# Nanobody substitutions against a RelE/ParE family toxin

The target is a type II toxin-antitoxin system RelE/ParE family toxin from Enterococcaceae.

Target sequence: MKYRVQLTHELMWDLTELSDYLVINFSETLSMKVLSELFDIFDSLAEFPYSGKDASFLMFTFEGYMYLPLKKNVVFYTINEEKKAVTLLRLFSVNEDPMQKFKEYLE

Starting nanobody (VHH), numbered sequentially along the chain: EVQLVESGGGLVKPGGSLRLSCAASGFTFSLSDMAWFRQAPGKEREFVSAIYVFGITRYARSVKGRFTISRDNAKNSLYLQMNSLRAEDTAVYYCAADNDDLTPLFGDEYKYWGQGTLVTVSS

Here is the predicted structure of the unmutated complex.
Amino acid sequence: MKYRVQLTHELMWDLTELSDYLVINFSETLSMKVLSELFDIFDSLAEFPYSGKDASFLMFTFEGYMYLPLKKNVVFYTINEEKKAVTLLRLFSVNEDPMQKFKEYLE
Amino acid sequence: EVQLVESGGGLVKPGGSLRLSCAASGFTFSLSDMAWFRQAPGKEREFVSAIYVFGITRYARSVKGRFTISRDNAKNSLYLQMNSLRAEDTAVYYCAADNDDLTPLFGDEYKYWGQGTLVTVSS
């Protein structure tokens, strides 16, 4: 029932860029709070891996991928049912054209 | 041979502090994700904190604000500063490391493990 949850190095880099942005433009305290909330969401995918949406509804080339539409970000991930594993792939700001960015990541 | 050796455990009163260390060898420390896990008697091993290659830190909700993870790449050492200790923090604490392409969120997927150091929080 509980899935493993794994993060790509690209996702970790996306989180680092978000953290740097928040520290520079706001505060270390806000950055820590935002990242903590994101990790809580990632943890929840262990029990509820299908709580996101099917990304194929965004573009047909996204078949096999899932996404989480958050308030300021979009997170793309995939589910492997045979291995019972969720892999977090990328995180983008809603303001940076996440569909185009994810399309470029897949190419 | 990869080795992770924890130290710094002991008996401490509630509200006290303890600093754990983990000495690493046999792998490229600066390129590895590092974590602390703990296991209380009769319970499953649980995540405590991680510090990733890119510098991001993560904490379990139960320790957030009380524990601080840090690393010293020059000394190949991982640290856990534990403040405001409580009886429920009593456990064997394990150092873990992973250098695969995927960063595991949960502990059963870390590749390398230490033997543990016991922390007892008691009056």

All structures and outcomes described here are computed predictions, not experimental measurements.

## CDR3 along the target's N-terminal segment and near D43

Is the T103I variant a weaker or stronger partner for the target?

Prediction: Stronger, it appears. In the binder's CDR3, T103 makes a backbone-to-backbone hydrogen bond with target L7. Isoleucine keeps it and adds packing against target H9 and M12, although binder D101 loses its backbone hydrogen bond to H9. Replacing a hydroxyl with hydrocarbon probably suits this partly nonpolar patch. T103I is carried forward.

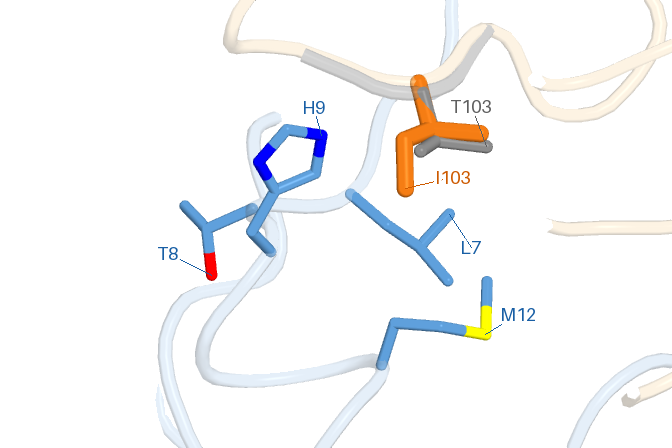
T103I beside target L7, T8, H9 and M12, with the old side chain in gray, the new one in orange and target residues in blue. The close-ups each come from a single predicted structure, whose polar contacts are dashed; some don't hold up in repeat predictions, and the text doesn't count them.

How is the thermodynamic favourability of binding affected by I103H?

Prediction: It is essentially unaffected. Histidine keeps the backbone bond to target L7 and the contact with M12, while trading packing on H9 for packing on L7. Binder L105 also loses contact with target D43. I103 stays.

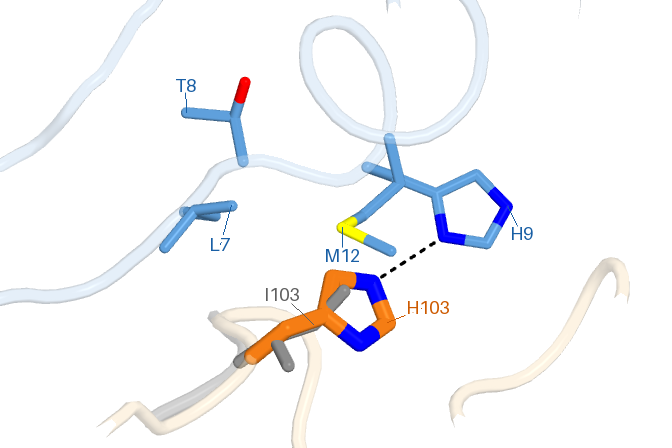
I103H beside target L7, T8, H9 and M12.

Following F106N, how does the binder compare with the running best?

Prediction: It binds far better. F106 in CDR3 lies against target D43, whereas asparagine hardly reaches it. No new contact explains the gain, but an aromatic ring may be a poor neighbour for a carboxylate that prefers to stay hydrated. F106N joins the running best.

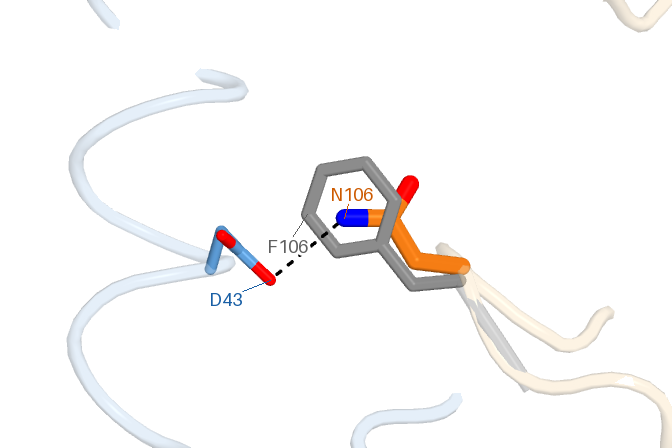
F106N beside target D43.

Is L102Y favourable or unfavourable for binding?

Prediction: Neither; it looks neutral. L102 in CDR3 rests on target Q6 and T8. Tyrosine keeps both contacts and extends to target T87, but covering more of this polar surface seems to add little. L102 is retained.

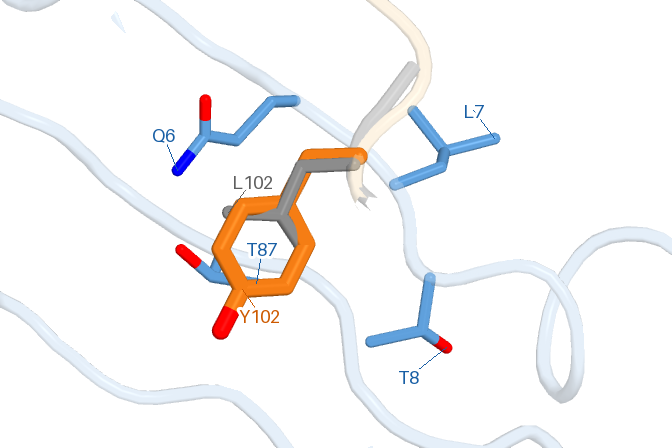
L102Y with target Q6, L7, T8 and T87.

## CDR2 and CDR1 near target M12 and H9

Good or bad for binding: Y52E?

Prediction: Bad, by a wide margin. Y52 in CDR2 packs against target M12. With glutamate, the binder cannot be placed reliably on the target, so its new contacts are unknown. A charged group is plausibly a poor replacement for a ring lying against methionine. Y52 stays.

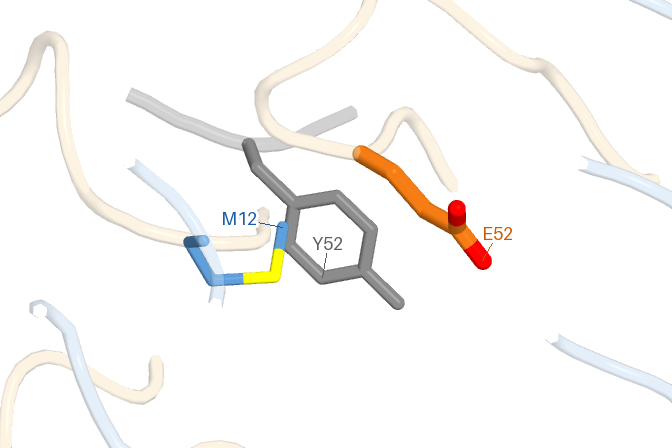
Y52E beside target M12.

Does D33E make the binder a weaker or stronger partner?

Prediction: Apparently neither. This CDR1 residue only grazes target H9, whichever acid it carries, so the extra length finds no evident use. Elsewhere, binder L105 loses contact with target D43. The running best is unchanged.

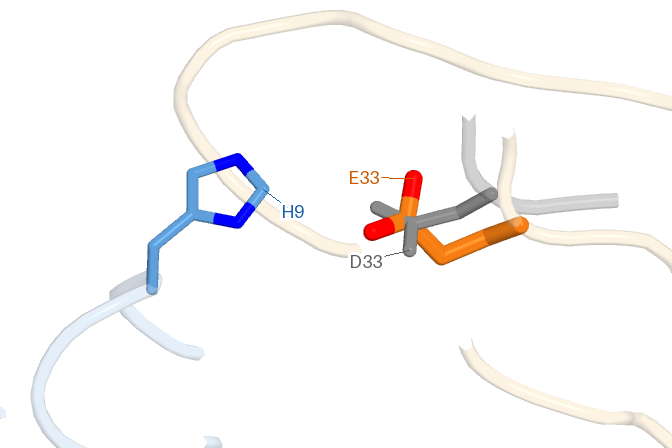
D33E near target H9.

## CDR3 across from target R4, D43 and L7

What does E109Y do to the thermodynamic favourability of binding?

Prediction: It stays about the same. E109 in CDR3 both packs against target R4 and forms a salt bridge with it. Tyrosine keeps only the packing, which suggests that the charge pair is dispensable. E109 remains.

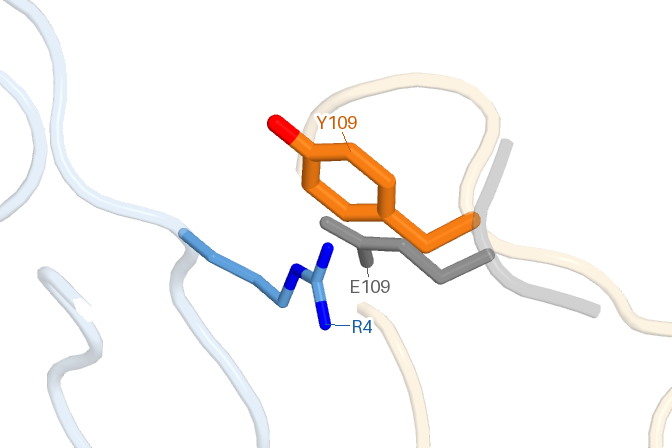
E109Y beside target R4.

After N106Y, how does binding compare with that of the running best?

Prediction: It is far worse. Asparagine makes only marginal contact with target D43, and tyrosine merely brushes target V5 and D43. These contacts do not explain so large a loss, but the result agrees with the earlier phenylalanine: an aromatic ring seems ill suited here. N106 is kept.

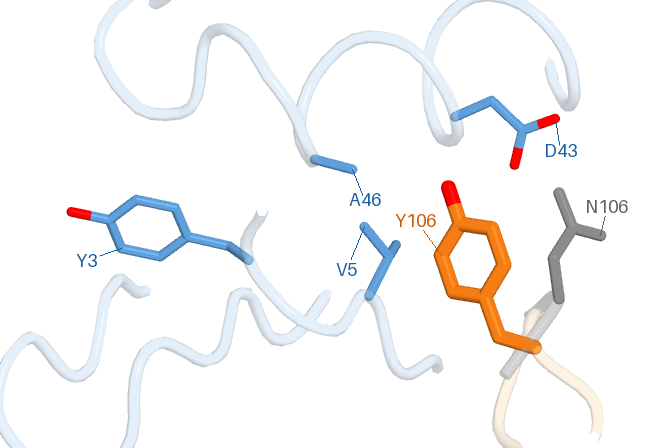
N106Y with target Y3, V5, D43 and A46.

With N106 now in place, is I103H favourable or unfavourable for binding?

Prediction: Unfavourable. Histidine keeps the backbone bond to target L7 and the packing on L7 and M12, and replaces packing on H9 with a hydrogen bond. Meanwhile, binder D100 loses its backbone hydrogen bond to H9, and binder F54 exchanges contact with target T16 for H9.

That rearrangement may cost more than the new bond returns. The same substitution looks neutral in the earlier background, so its effect may depend on context. I103 stays.

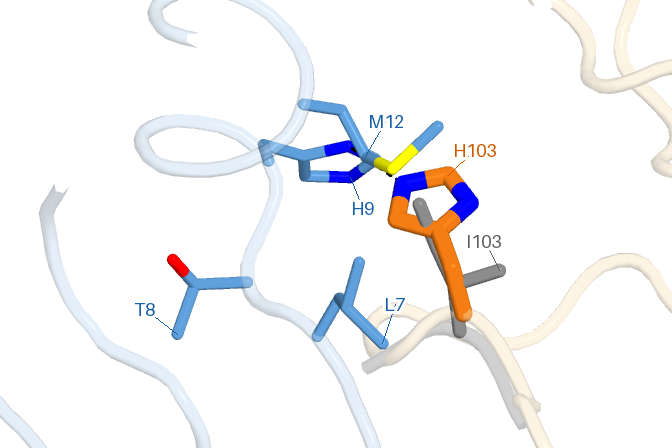
I103H with target L7, T8, H9 and M12.

## CDR2 on the helix bearing target M12 and T16

Good or bad for binding: F54N?

Prediction: Good. F54 in CDR2 lies against target M12, W13 and T16. Asparagine gives up W13 but still packs on M12, and it forms hydrogen bonds to the M12 backbone and to T16. Binder I56 loses its contacts with those two target residues. A small amide can both donate and accept hydrogen bonds, and here these appear to outweigh the lost packing. F54N is carried forward.

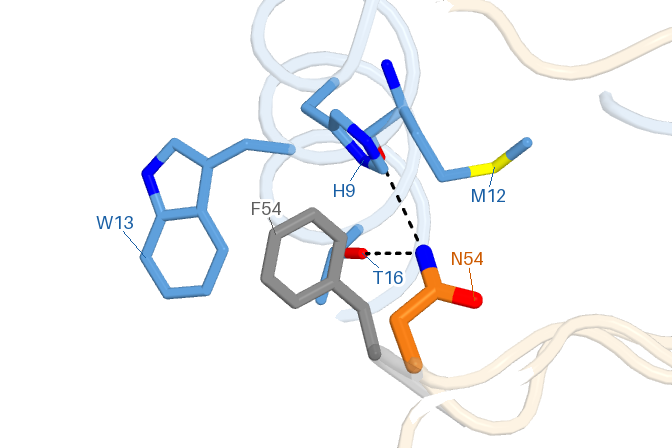
F54N with target H9, M12, W13 and T16.

## CDR3 on the target's strand and neighbouring helices

Is the E109D variant a weaker or stronger partner for the target?

Prediction: Neither, it seems. In the running best, E109 touches target R4 without a salt bridge. The shorter aspartate keeps the contact and forms the bridge, again suggesting that this charge pair counts for little, perhaps because water competes for both charges. E109 stays.

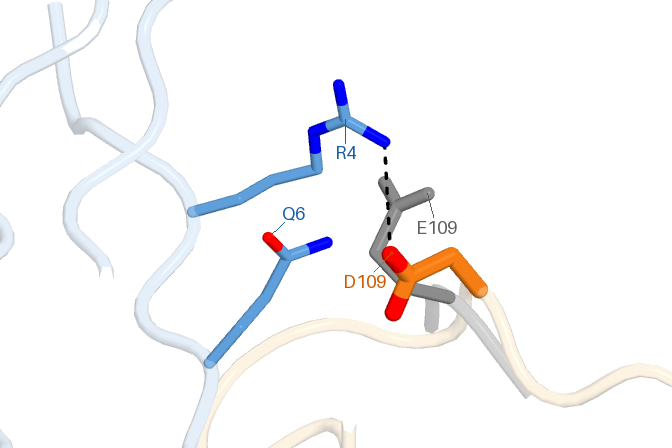
E109D beside target R4 and Q6.

How does D101E affect the thermodynamic favourability of binding?

Prediction: It is practically unchanged. Either acid at this CDR3 position makes a backbone hydrogen bond to target H9. The charge is conserved, and the longer side chain adds no contact. D101 is retained.

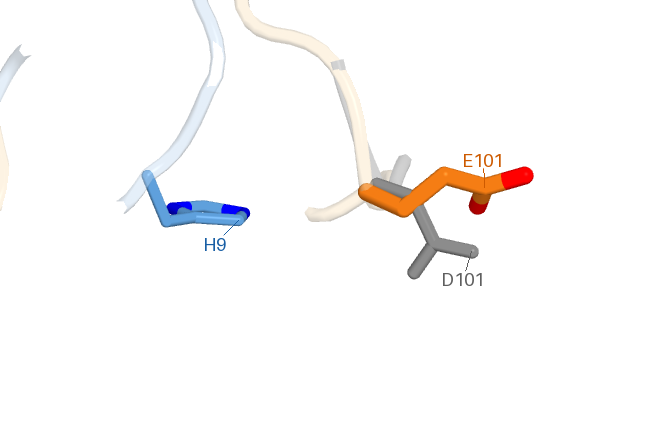
D101E beside target H9.

Following I103V, how does the binder compare with the running best?

Prediction: It binds comparably. Valine keeps the backbone bond and packing with target L7 but no longer reaches H9 or M12. Those two contacts are therefore unlikely to be the whole reason for isoleucine's advantage over threonine. A branched, nonpolar side chain may matter more than reach. I103 remains.

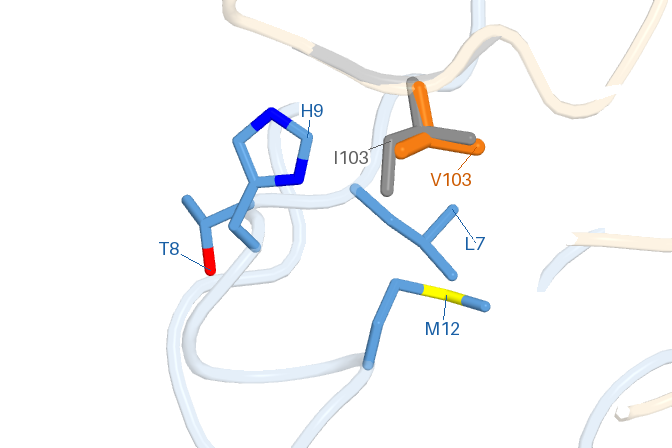
I103V with target L7, T8, H9 and M12.

Is N106R favourable or unfavourable for binding?

Prediction: It looks neutral. Asparagine only skims target V5, D43 and A46. Arginine forms a salt bridge with D43 and packs against A46, but brings its positive charge close to target K2, so the effects may cancel. Binder I56 also regains contact with target M12. Since a long arginine is tolerated, size alone probably does not explain the aromatic penalty here. N106 stays.

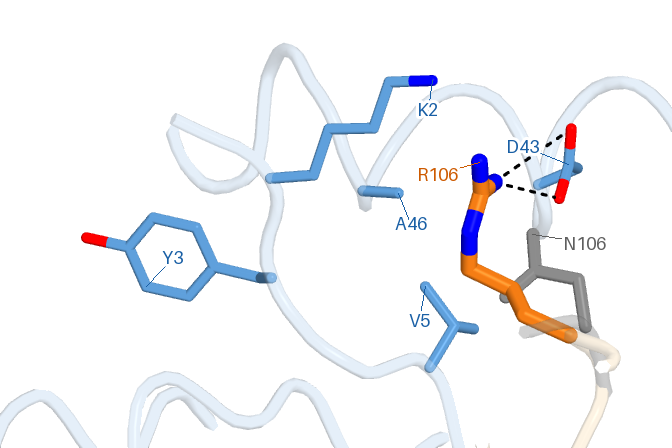
N106R with target K2, Y3, V5, D43 and A46.

Good or bad for binding: L105F?

Prediction: Neither good nor bad. Both residues make a backbone-to-backbone hydrogen bond with target V5 and nestle against V5, L7, F39, F42 and D43. Binder R58 gains a salt bridge with target D43. This largely hydrophobic patch seems to accept either side chain, and L105 is kept.

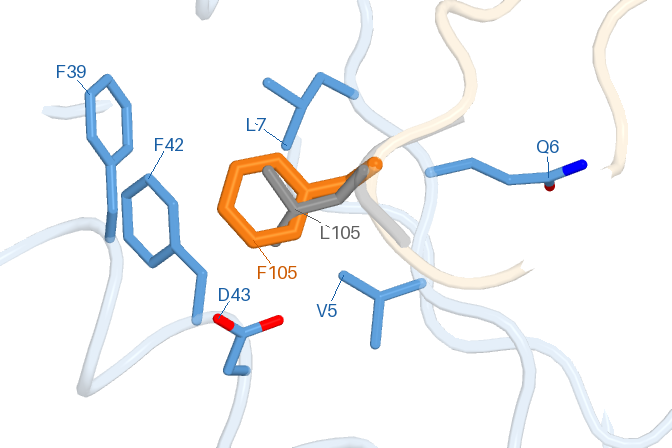
L105F with target V5, Q6, L7, F39, F42 and D43.

With N54 now in place, does L102Y give a weaker or stronger partner?

Prediction: Apparently neither. Tyrosine again adds target T87 to the Q6 and T8 contacts made by leucine, and this time binder R58 gains a salt bridge with target D43. The extra contacts bring no evident benefit, so L102 stays.

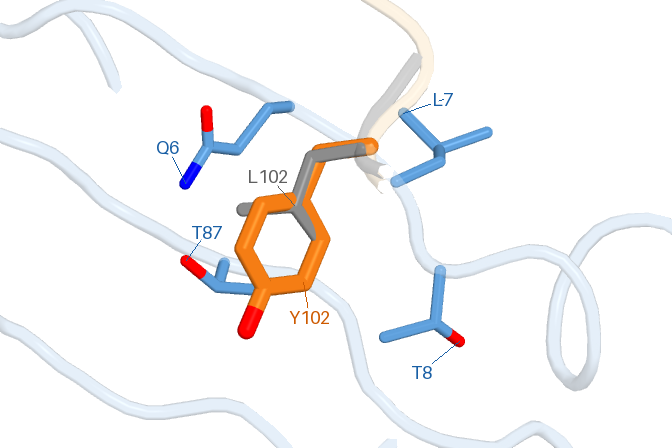
L102Y beside target Q6, L7, T8 and T87.

## The whole interface

The best design overall carries F54N/T103I/F106N. It is predicted to bind far better than the start, and its interface is modelled with confidence.

Final sequence: EVQLVESGGGLVKPGGSLRLSCAASGFTFSLSDMAWFRQAPGKEREFVSAIYVNGITRYARSVKGRFTISRDNAKNSLYLQMNSLRAEDTAVYYCAADNDDLIPLNGDEYKYWGQGTLVTVSS

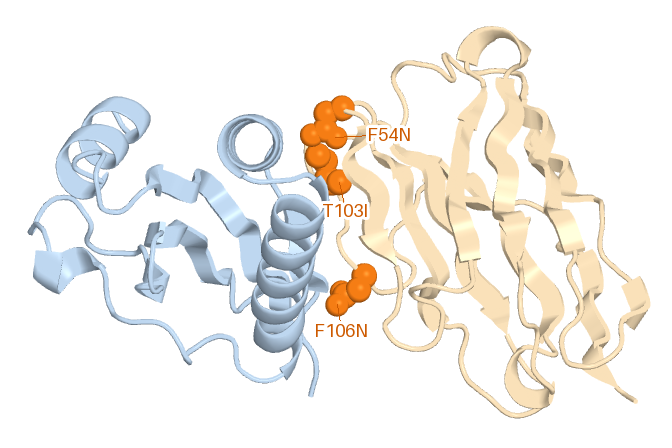
The final complex, with the target in pale blue, the binder in pale orange and the side chains that differ from the start as orange spheres.

The predictions favour a CDR3 that pairs its backbone with the target's strand, through binder position 103 to target L7 and position 105 to target V5. Position 103 does well with a branched, nonpolar isoleucine or valine. Position 105 takes leucine or phenylalanine against the hydrophobic patch around target F39 and F42. At position 106, a polar asparagine or arginine serves.

In CDR2, they favour keeping Y52 against target M12 and placing a hydrogen-bonding asparagine at 54, beside target M12 and T16. Binder I56 covers target L15, L35 and F39, while binder R58, R61 and K64 meet target F39, D40 and S36 respectively, though no variant tests these four positions. Binder positions 33, 101, 102 and 109 are indifferent to the substitutions tried.

The predictions argue against an aromatic ring at binder position 106, glutamate at 52 and, less consistently, histidine at 103. They also suggest that an added contact or salt bridge is not by itself enough to improve binding to this target.